Interviewer: The target is an HPt domain-containing protein from Alphaproteobacteria.

Target sequence: MNKTSETADLIDFSQIDALLSAAGRDGVNDIMRAFWRSTDNLTSQLKRQLEDEDFAEAARTSHAIKGSAANVGACLLSAAARSVETDCRNSDAASAIAAFDDLLSAYQETRRVLSAHIDDAA

Starting minibinder, 94 residues: MEIDKEIAEELKEIAKDLADDPEKVEKKYDVKFFGQKPDNGVLKLKLGGRTIVILYHYDDDDLDFWVWVKDKDGAKLYSIEIDDDEITITPLDN

Predicted structure:
């Protein structure tokens, strides 16, 4: 899929729009600020855990990213985190590292696109 | 943790009921649903003078929750994890 036709695969905007309806702009801003801080921290932890080959902890950290990303509609990020989790549970170091690189790319794009959407939703 | 123990215990009950049957939550609590997808949801309720917004995602028998709690002093976000009937609430920010 090309980049423009995969925006819906990247983010489920209906979830953020539901959050806006339930929590207002202030609530969405609070939730997303916490999400960015949590994901920054978890991806830093995951990087160290993979470098240390601590696959049990890496699987748990990946699971946390998967869940929080799904809750805010970050679909591609959530799927990438699931791949890292699976690779860690299989103790497949090379695949886990490759999946983590994909996770970081998905996170960067998610942050850019989702932040722009929230800014426009006023 | 800014949330008091009484609210934390109520959140654990809501999480358990959501894991069992989301429609039960609507009947048992005074809640409003938004974005009513089978696998995802956002619900809003008032509890102990606080506004609570729950984000949930249901994936392969995993149920993941983020709970935004707001009172007059501010707001805090929590992650709720359910593992073999064990419920853990973890603050996500400060």
């Amino acid at each position: 899929m090309n980049k423009t036709s995969e925006t819906a695969d990247l983010i489920d905007f209906s979830q953020i729009d539901a959050l806006l309806s339930a929590a207002g702009r202030d609530g969405v801003n609070d939730i997303m600020r916490a999400f960015w801080r949590s994901t920054d921290n978890l991806t830093s932890q995951l990087k160290r855990q993979l470098e240390d080959e601590d696959f049990a902890e890496a699987a748990r950290t990946s699971h946390a990213i998967k869940g929080s990303a799904a809750n805010v509609g970050a679909c591609l990020l959530s799927a990438a985190a699931r791949s890292v989790e699976t690779d860690c549970r299989n103790s497949d170091a090379a695949s886990a590292i490759a999946a983590f690189d994909d996770l970081l790319s998905a996170y960067q794009e998610t942050r850019r696109v989702l932040s722009a959407h929230i800014d426009d939703a006023a | 943790m800014e949330i008091d123990k009484e609210i934390a215990e109520e959140l654990k009950e809501i999480a358990k009921d959501l894991a069992d049957d989301p429609e039960k939550v609507e009947k048992k609590y005074d809640v409003k649903f938004f974005g009513q997808k089978p696998d995802n949801g956002v619900l809003k309720l008032k509890l102990g003078g606080r506004t609570i917004v729950i984000l949930y995602h249901y994936d392969d028998d995993d149920l993941d929750f983020w709970v935004w709690v707001k009172d007059k002093d501010g707001a805090k976000l929590y992650s709720i994890e359910i593992d073999d009937d064990e419920i853990t609430i973890t603050p996500l920010d400060n």

How do they sit together?

Designer: Every structure and effect here is computed, with no binding measurements behind it. The binder lays its strands across the target's helices. Its F34, V42, K44 and V53 cover the target's A18 to A23 stretch, while its L55, W66, W68 and L77 surround target I31. Binder H57 and D62 reach target N71 and K66, respectively.

Interviewer: What happens with the binder substitutions K37R, H57D and D64V?

Designer: The predicted effect is positive, making this variant the current lead. D57 stays against target A70 but loses histidine's backbone hydrogen bond to target N71. V64 now makes one there, where aspartate only grazed the surface. Valine suits a strand and may steady this region, though no substitution is isolated. Binder R37, like the lysine, has no lasting contact.

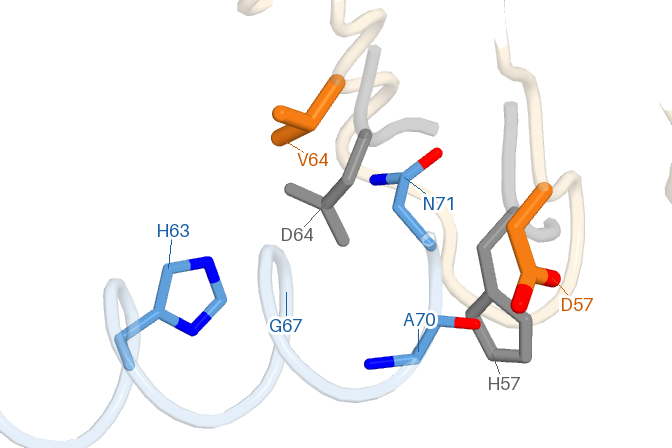
H57D and D64V near target G67, A70 and N71, with old side chains gray, new ones orange and target residues blue. Here and below, any dashes link polar atoms that lie close in one sampled model; the text counts only contacts that most of the models share.

Interviewer: And D62L, W68Y and D93W?

Designer: Together they have a negative predicted effect. Y68 keeps the hydrogen bond to target D30 but no longer reaches target A23, so the smaller ring may cover too little. L62 still meets target H63, without aspartate's hydrogen bond, and W93 finds almost nothing to touch. Any of them could contribute.

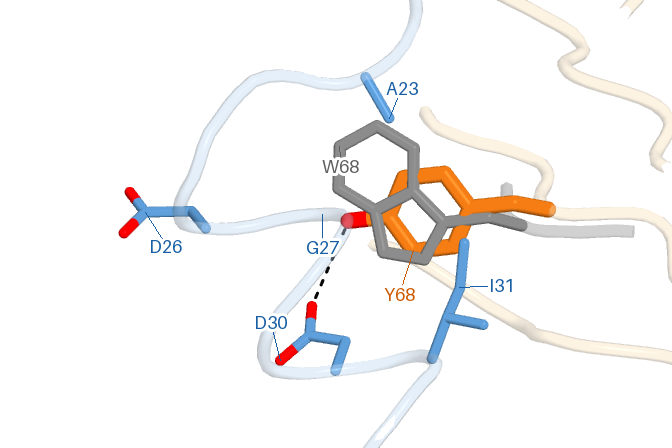
W68Y beside target A23, G27, D30 and I31.

Interviewer: What about W66Y alone?

Designer: Its predicted effect is negative. Tryptophan spans target I31, A34, F35, S38 and S68. Tyrosine shifts toward target G67 and N71 and hydrogen bonds to the backbone of target S68. That bond apparently cannot repay the lost hydrophobic contact. Binder W68 also loses its hydrogen bond to target D30.

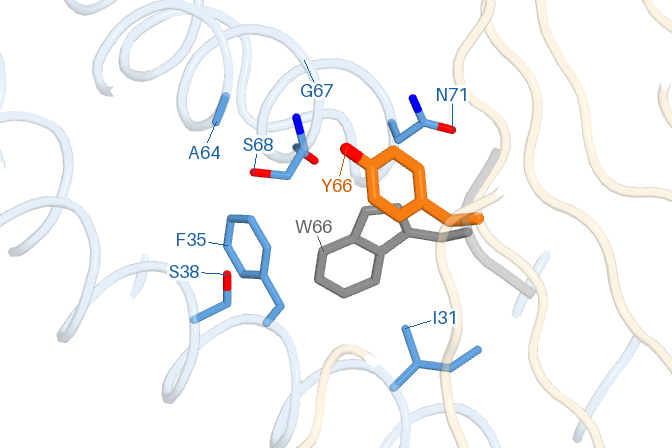
W66Y among target I31, F35, G67, S68 and N71.

Interviewer: How do V53I, D57N and L92Q fare?

Designer: The predicted effect is negative, and the contacts don't readily explain why. I53 meets target A22 and A23 as valine does, N57 adds a backbone hydrogen bond to target N71, and position 92 stays marginal. The visible loss is binder L77's contact with target D30.

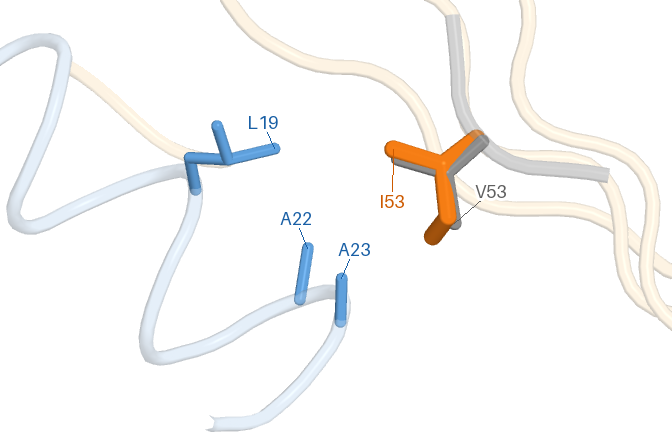
V53I with target L19, A22 and A23.

Interviewer: What does V53E do?

Designer: It has a strongly negative predicted effect. Valine rests against target A22 and A23, whereas the glutamate variant cannot be placed reliably on the target. Alanines offer a charge no partner, so the cost of burying it is a likely cause.

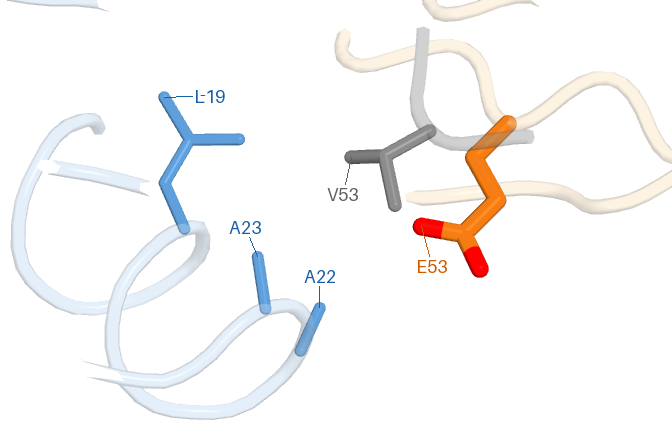
V53E with target L19, A22 and A23.

Interviewer: Suppose E2K, G35L and F65M come together?

Designer: The predicted effect is positive, and all three join the current lead. Glycine offered no side chain, but L35 lies against target S14 and Q15. Nearby, binder R37 gains a salt bridge to target D12 and a hydrogen bond to target S14, while binder D59 pairs with target K66. With K2 making no stable contact and M65 only brushing target N71, leucine is a plausible but unproven source of the gain.

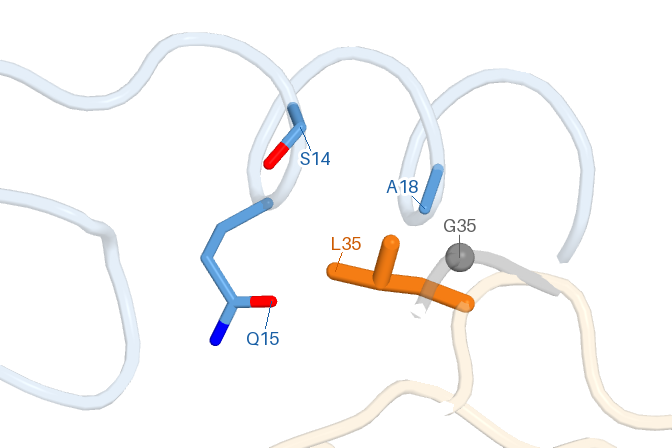
G35L beside target S14, Q15 and A18.

Interviewer: What comes of F34L, L55M and L77F?

Designer: A large negative predicted effect. F34 covers target A18, S21 and A22, while leucine keeps only A22. M55 adds target I31, and F77 trades target D30 for A34. Losing the broad ring over those small residues may matter, but the effects are mixed together.

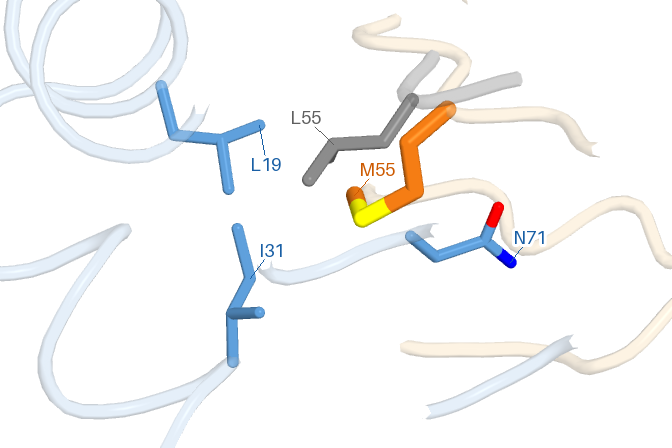
L55M among target L19, I31 and N71.

Interviewer: And L55I, W68Y and L77K?

Designer: The predicted effect is strongly negative, and the binder sits differently. I55 leaves target L19 and N71 for I31, and Y68 covers less of the target. K77 forms a salt bridge with target D30 but gives up leucine's contact with target I31. The charge pair seems unable to make up for the disturbed hydrophobic cluster.

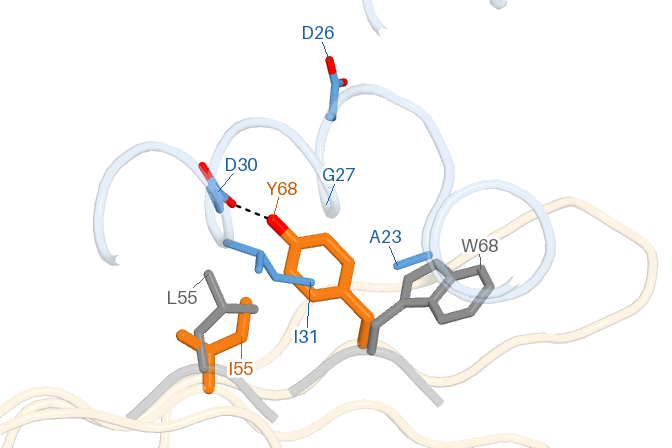
W68Y and L55I near target A23, G27, D30 and I31, with the old binder laid onto the new pose.

Interviewer: How about V53F, D59Q and W66N?

Designer: This variant's predicted effect is strongly negative. N66 hydrogen bonds to target N71 but abandons the patch at target I31, A34 and F35, echoing the tyrosine variant. Neutral Q59 loses the salt bridges to target K66 and R82, and F53 reaches no new partner for its extra bulk.

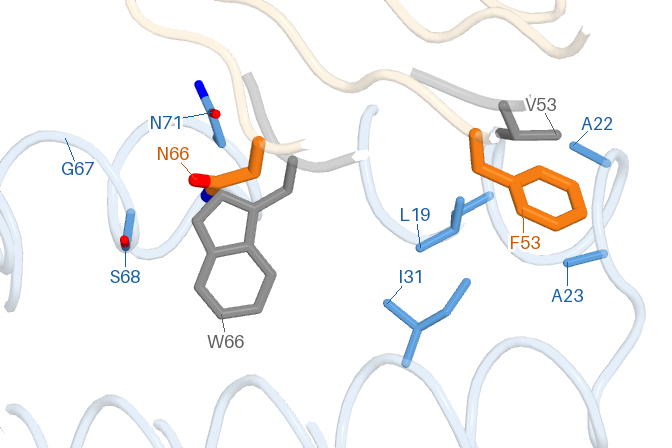
W66N and V53F with target A22, A23, I31, S68 and N71.

Interviewer: What follows from F34S, Y56R and D60S?

Designer: The predicted effect is negative by a wide margin. Serine only skims target A18, leaving F34's patch largely uncovered. Positions 56 and 60 are peripheral before and after, but the salt bridges from binder R37 to target D12 and binder D59 to target K66 disappear. This again suggests, without isolating it, a need for the ring at 34.

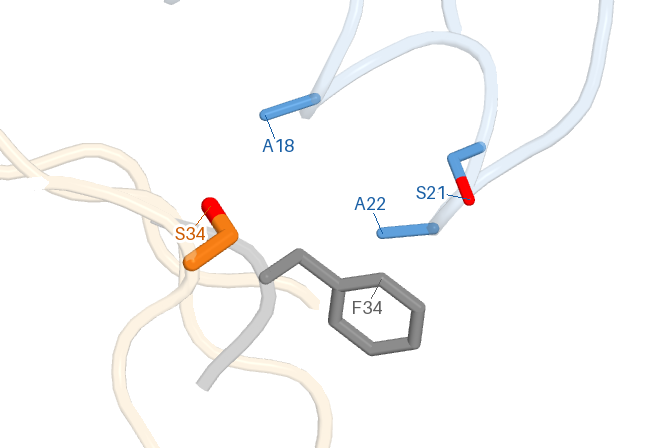
F34S facing target A18, S21 and A22.

Interviewer: Where do V42Y, M65L and E81Y leave things?

Designer: They give a negative predicted effect. Valine touches target A18, while Y42 also reaches target L19 and hydrogen bonds to target Q15 and the N71 backbone. However, binder F34, L35 and W66 each lose some contact, so the larger ring may displace its neighbours. Neither L65 nor Y81 holds on to the target.

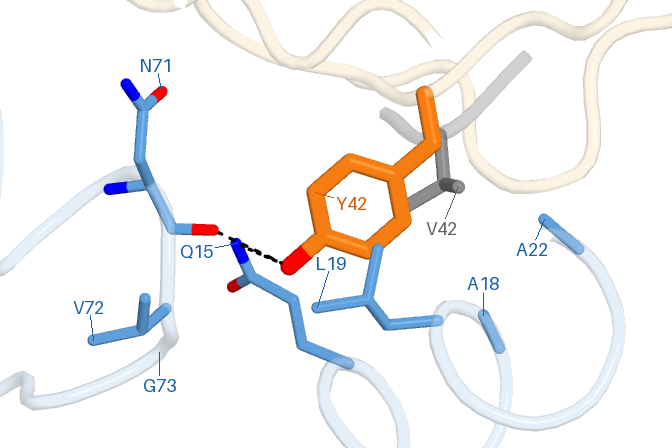
V42Y among target Q15, A18, L19 and N71.

Interviewer: What about N40L?

Designer: The predicted effect is neutral, so the current lead stays. Leucine settles against target Q15, which asparagine hardly reached, and binder D60 pairs with target K66. Added contacts do not always bring a gain.

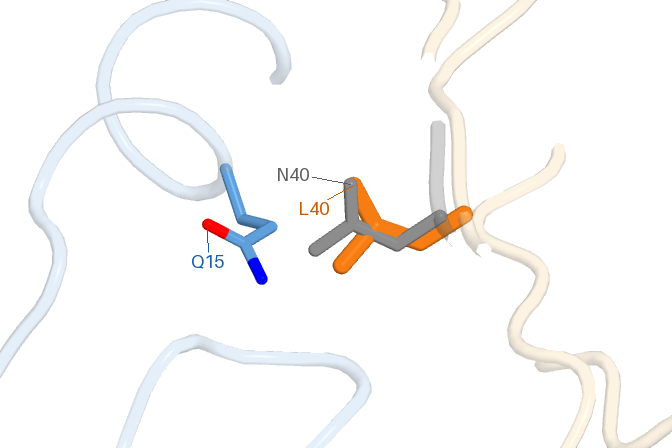
N40L beside target Q15.

Interviewer: And E81D?

Designer: Its predicted effect is negligible, and it is not kept. Neither acid has a lasting target contact, and the charge is preserved. Some contacts shift elsewhere, including those of binder L55, without an evident net benefit.

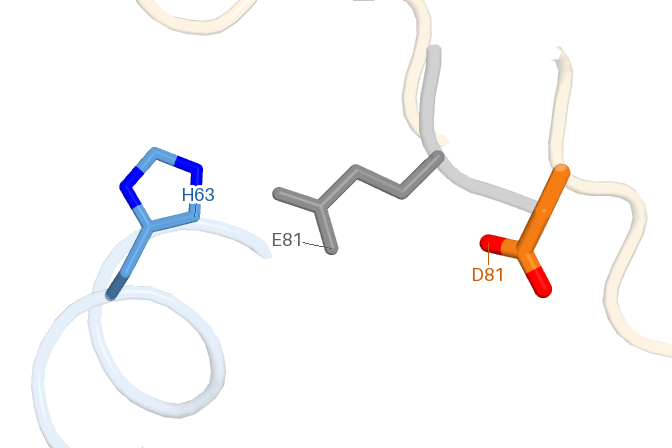
E81D shown with target H63.

Interviewer: D59R reverses a charge. What does that do?

Designer: The predicted effect is about neutral, and aspartate stays. Arginine gives up the salt bridges to target K66 and R82, but pairs with target D12 and hydrogen bonds to the backbone of target A70. Binder D60 takes over at target K66. With both charges available on the target, the exchanges may cancel.

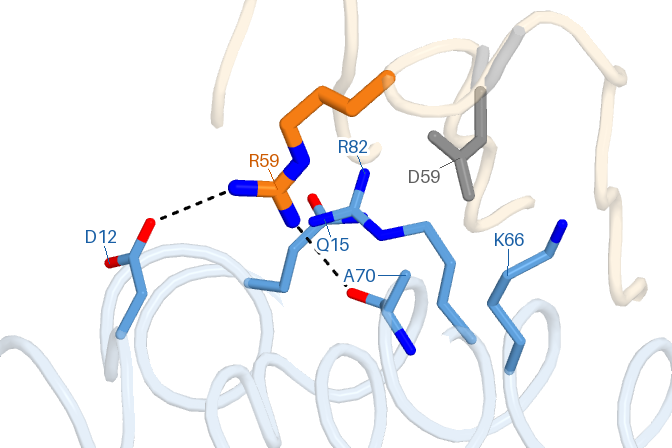
D59R among target D12, K66, A70 and R82.

Interviewer: How does the variant with R37W, V42T and W68S do?

Designer: The predicted effect is strongly negative. No dependable arrangement of the complex emerges, so I can only infer from the old contacts. Serine is too small to cover tryptophan's stretch from target A23 to D30, and W37 cannot keep arginine's salt bridge to target D12.

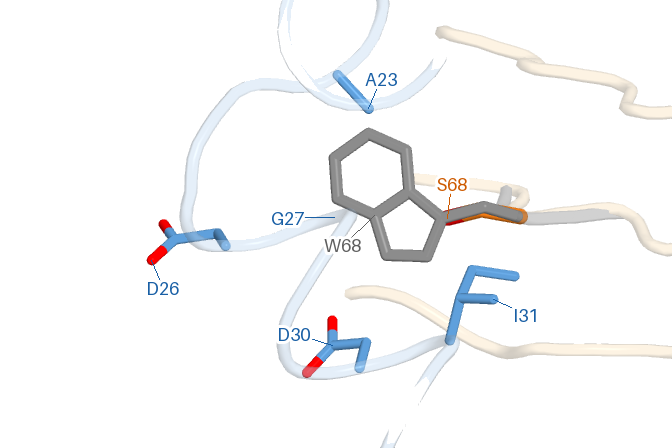
W68S near target A23, G27, D30 and I31, with the variant laid onto the earlier design's pose.

Interviewer: What of F34Y, L77F and E81Q?

Designer: Their predicted effect is negative, with little explanation in the contacts. Y34 retains target A18, S21 and A22, Q81 remains unengaged, and F77 exchanges target D30 for A34 while keeping I31. The added hydroxyl or the bulk at 77 might fit less well.

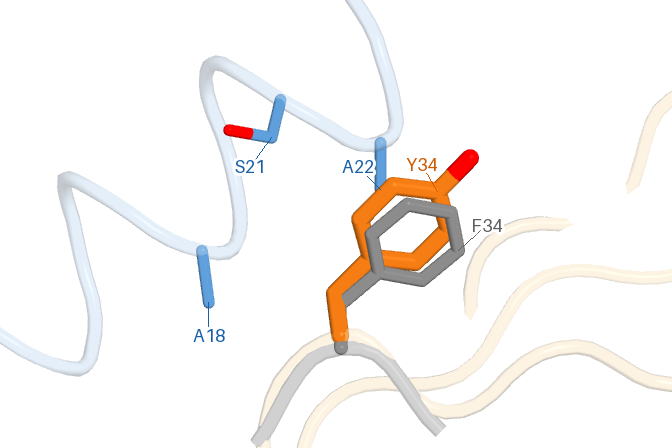
F34Y facing target A18, S21 and A22.

Interviewer: And L77V by itself?

Designer: Here the predicted effect is positive, and valine enters the current lead. It keeps target D30 and I31 and adds A34. Binder W68 regains target I31, and binder L55 gains a backbone hydrogen bond to target N71. A compact, strand-favoring side chain may let the sheet settle closer.

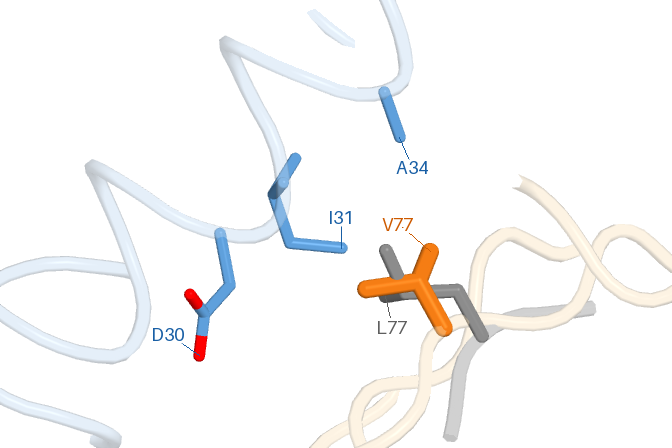
L77V beside target D30, I31 and A34.

Interviewer: What does L55M do alone?

Designer: Its predicted effect is essentially neutral, so leucine remains. Methionine keeps target L19 and lies against target Q15, N71 and V72, but lacks leucine's contact with target I31 and its backbone hydrogen bond. This tolerance hints that the earlier variant containing L55M suffered from F34L or L77F, although the background differs.

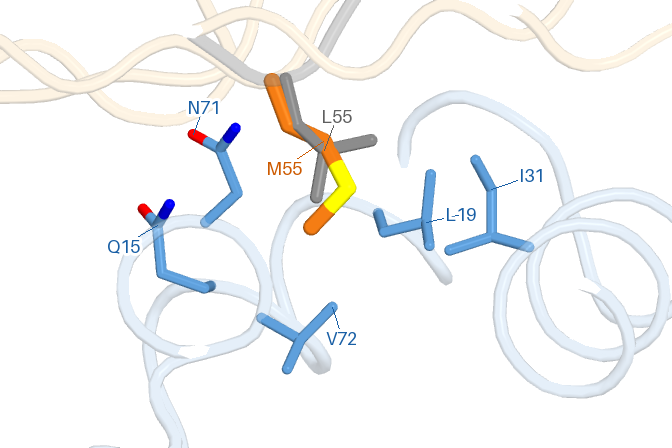
L55M among target Q15, L19, I31, N71 and V72.

Interviewer: Which design is best overall?

Designer: The one carrying E2K, G35L, K37R, H57D, D64V, F65M and L77V. Against the start, their combined predicted effect is strongly positive, and the interface is modelled with confidence.

Final sequence: MKIDKEIAEELKEIAKDLADDPEKVEKKYDVKFFLQRPDNGVLKLKLGGRTIVILYDYDDDDLVMWVWVKDKDGAKVYSIEIDDDEITITPLDN

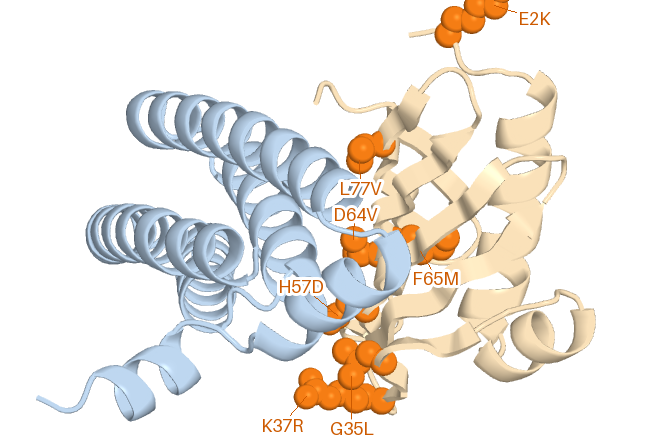
The whole final complex, with the target pale blue, the binder pale orange and side chains that differ from the start as orange spheres.

Interviewer: So what does this target want from a binder?

Designer: The predictions favor a hydrophobic sheet with broad rings: F34 over target A18, S21 and A22, W66 over target I31, A34 and F35, and W68 across target G27 with a hydrogen bond to target D30. The evidence is most direct for W66, since the other two change only alongside further substitutions.

Among those rings, they favor compact valines at binder 53 and 77, and leucine or methionine at 55. Around the edge, the favored design has L35 against target S14 and Q15, backbone hydrogen bonds from binder 55, 56 and 64 to target N71, and salt bridges from binder R37 to target D12 and binder D59 to target K66, though 59 tolerates reversal.

They argue against a charge at 53 and against shrinking the rings, and less directly against extra bulk at 42 or 77. A new hydrogen bond or salt bridge appears a poor trade when it costs the central hydrophobic packing.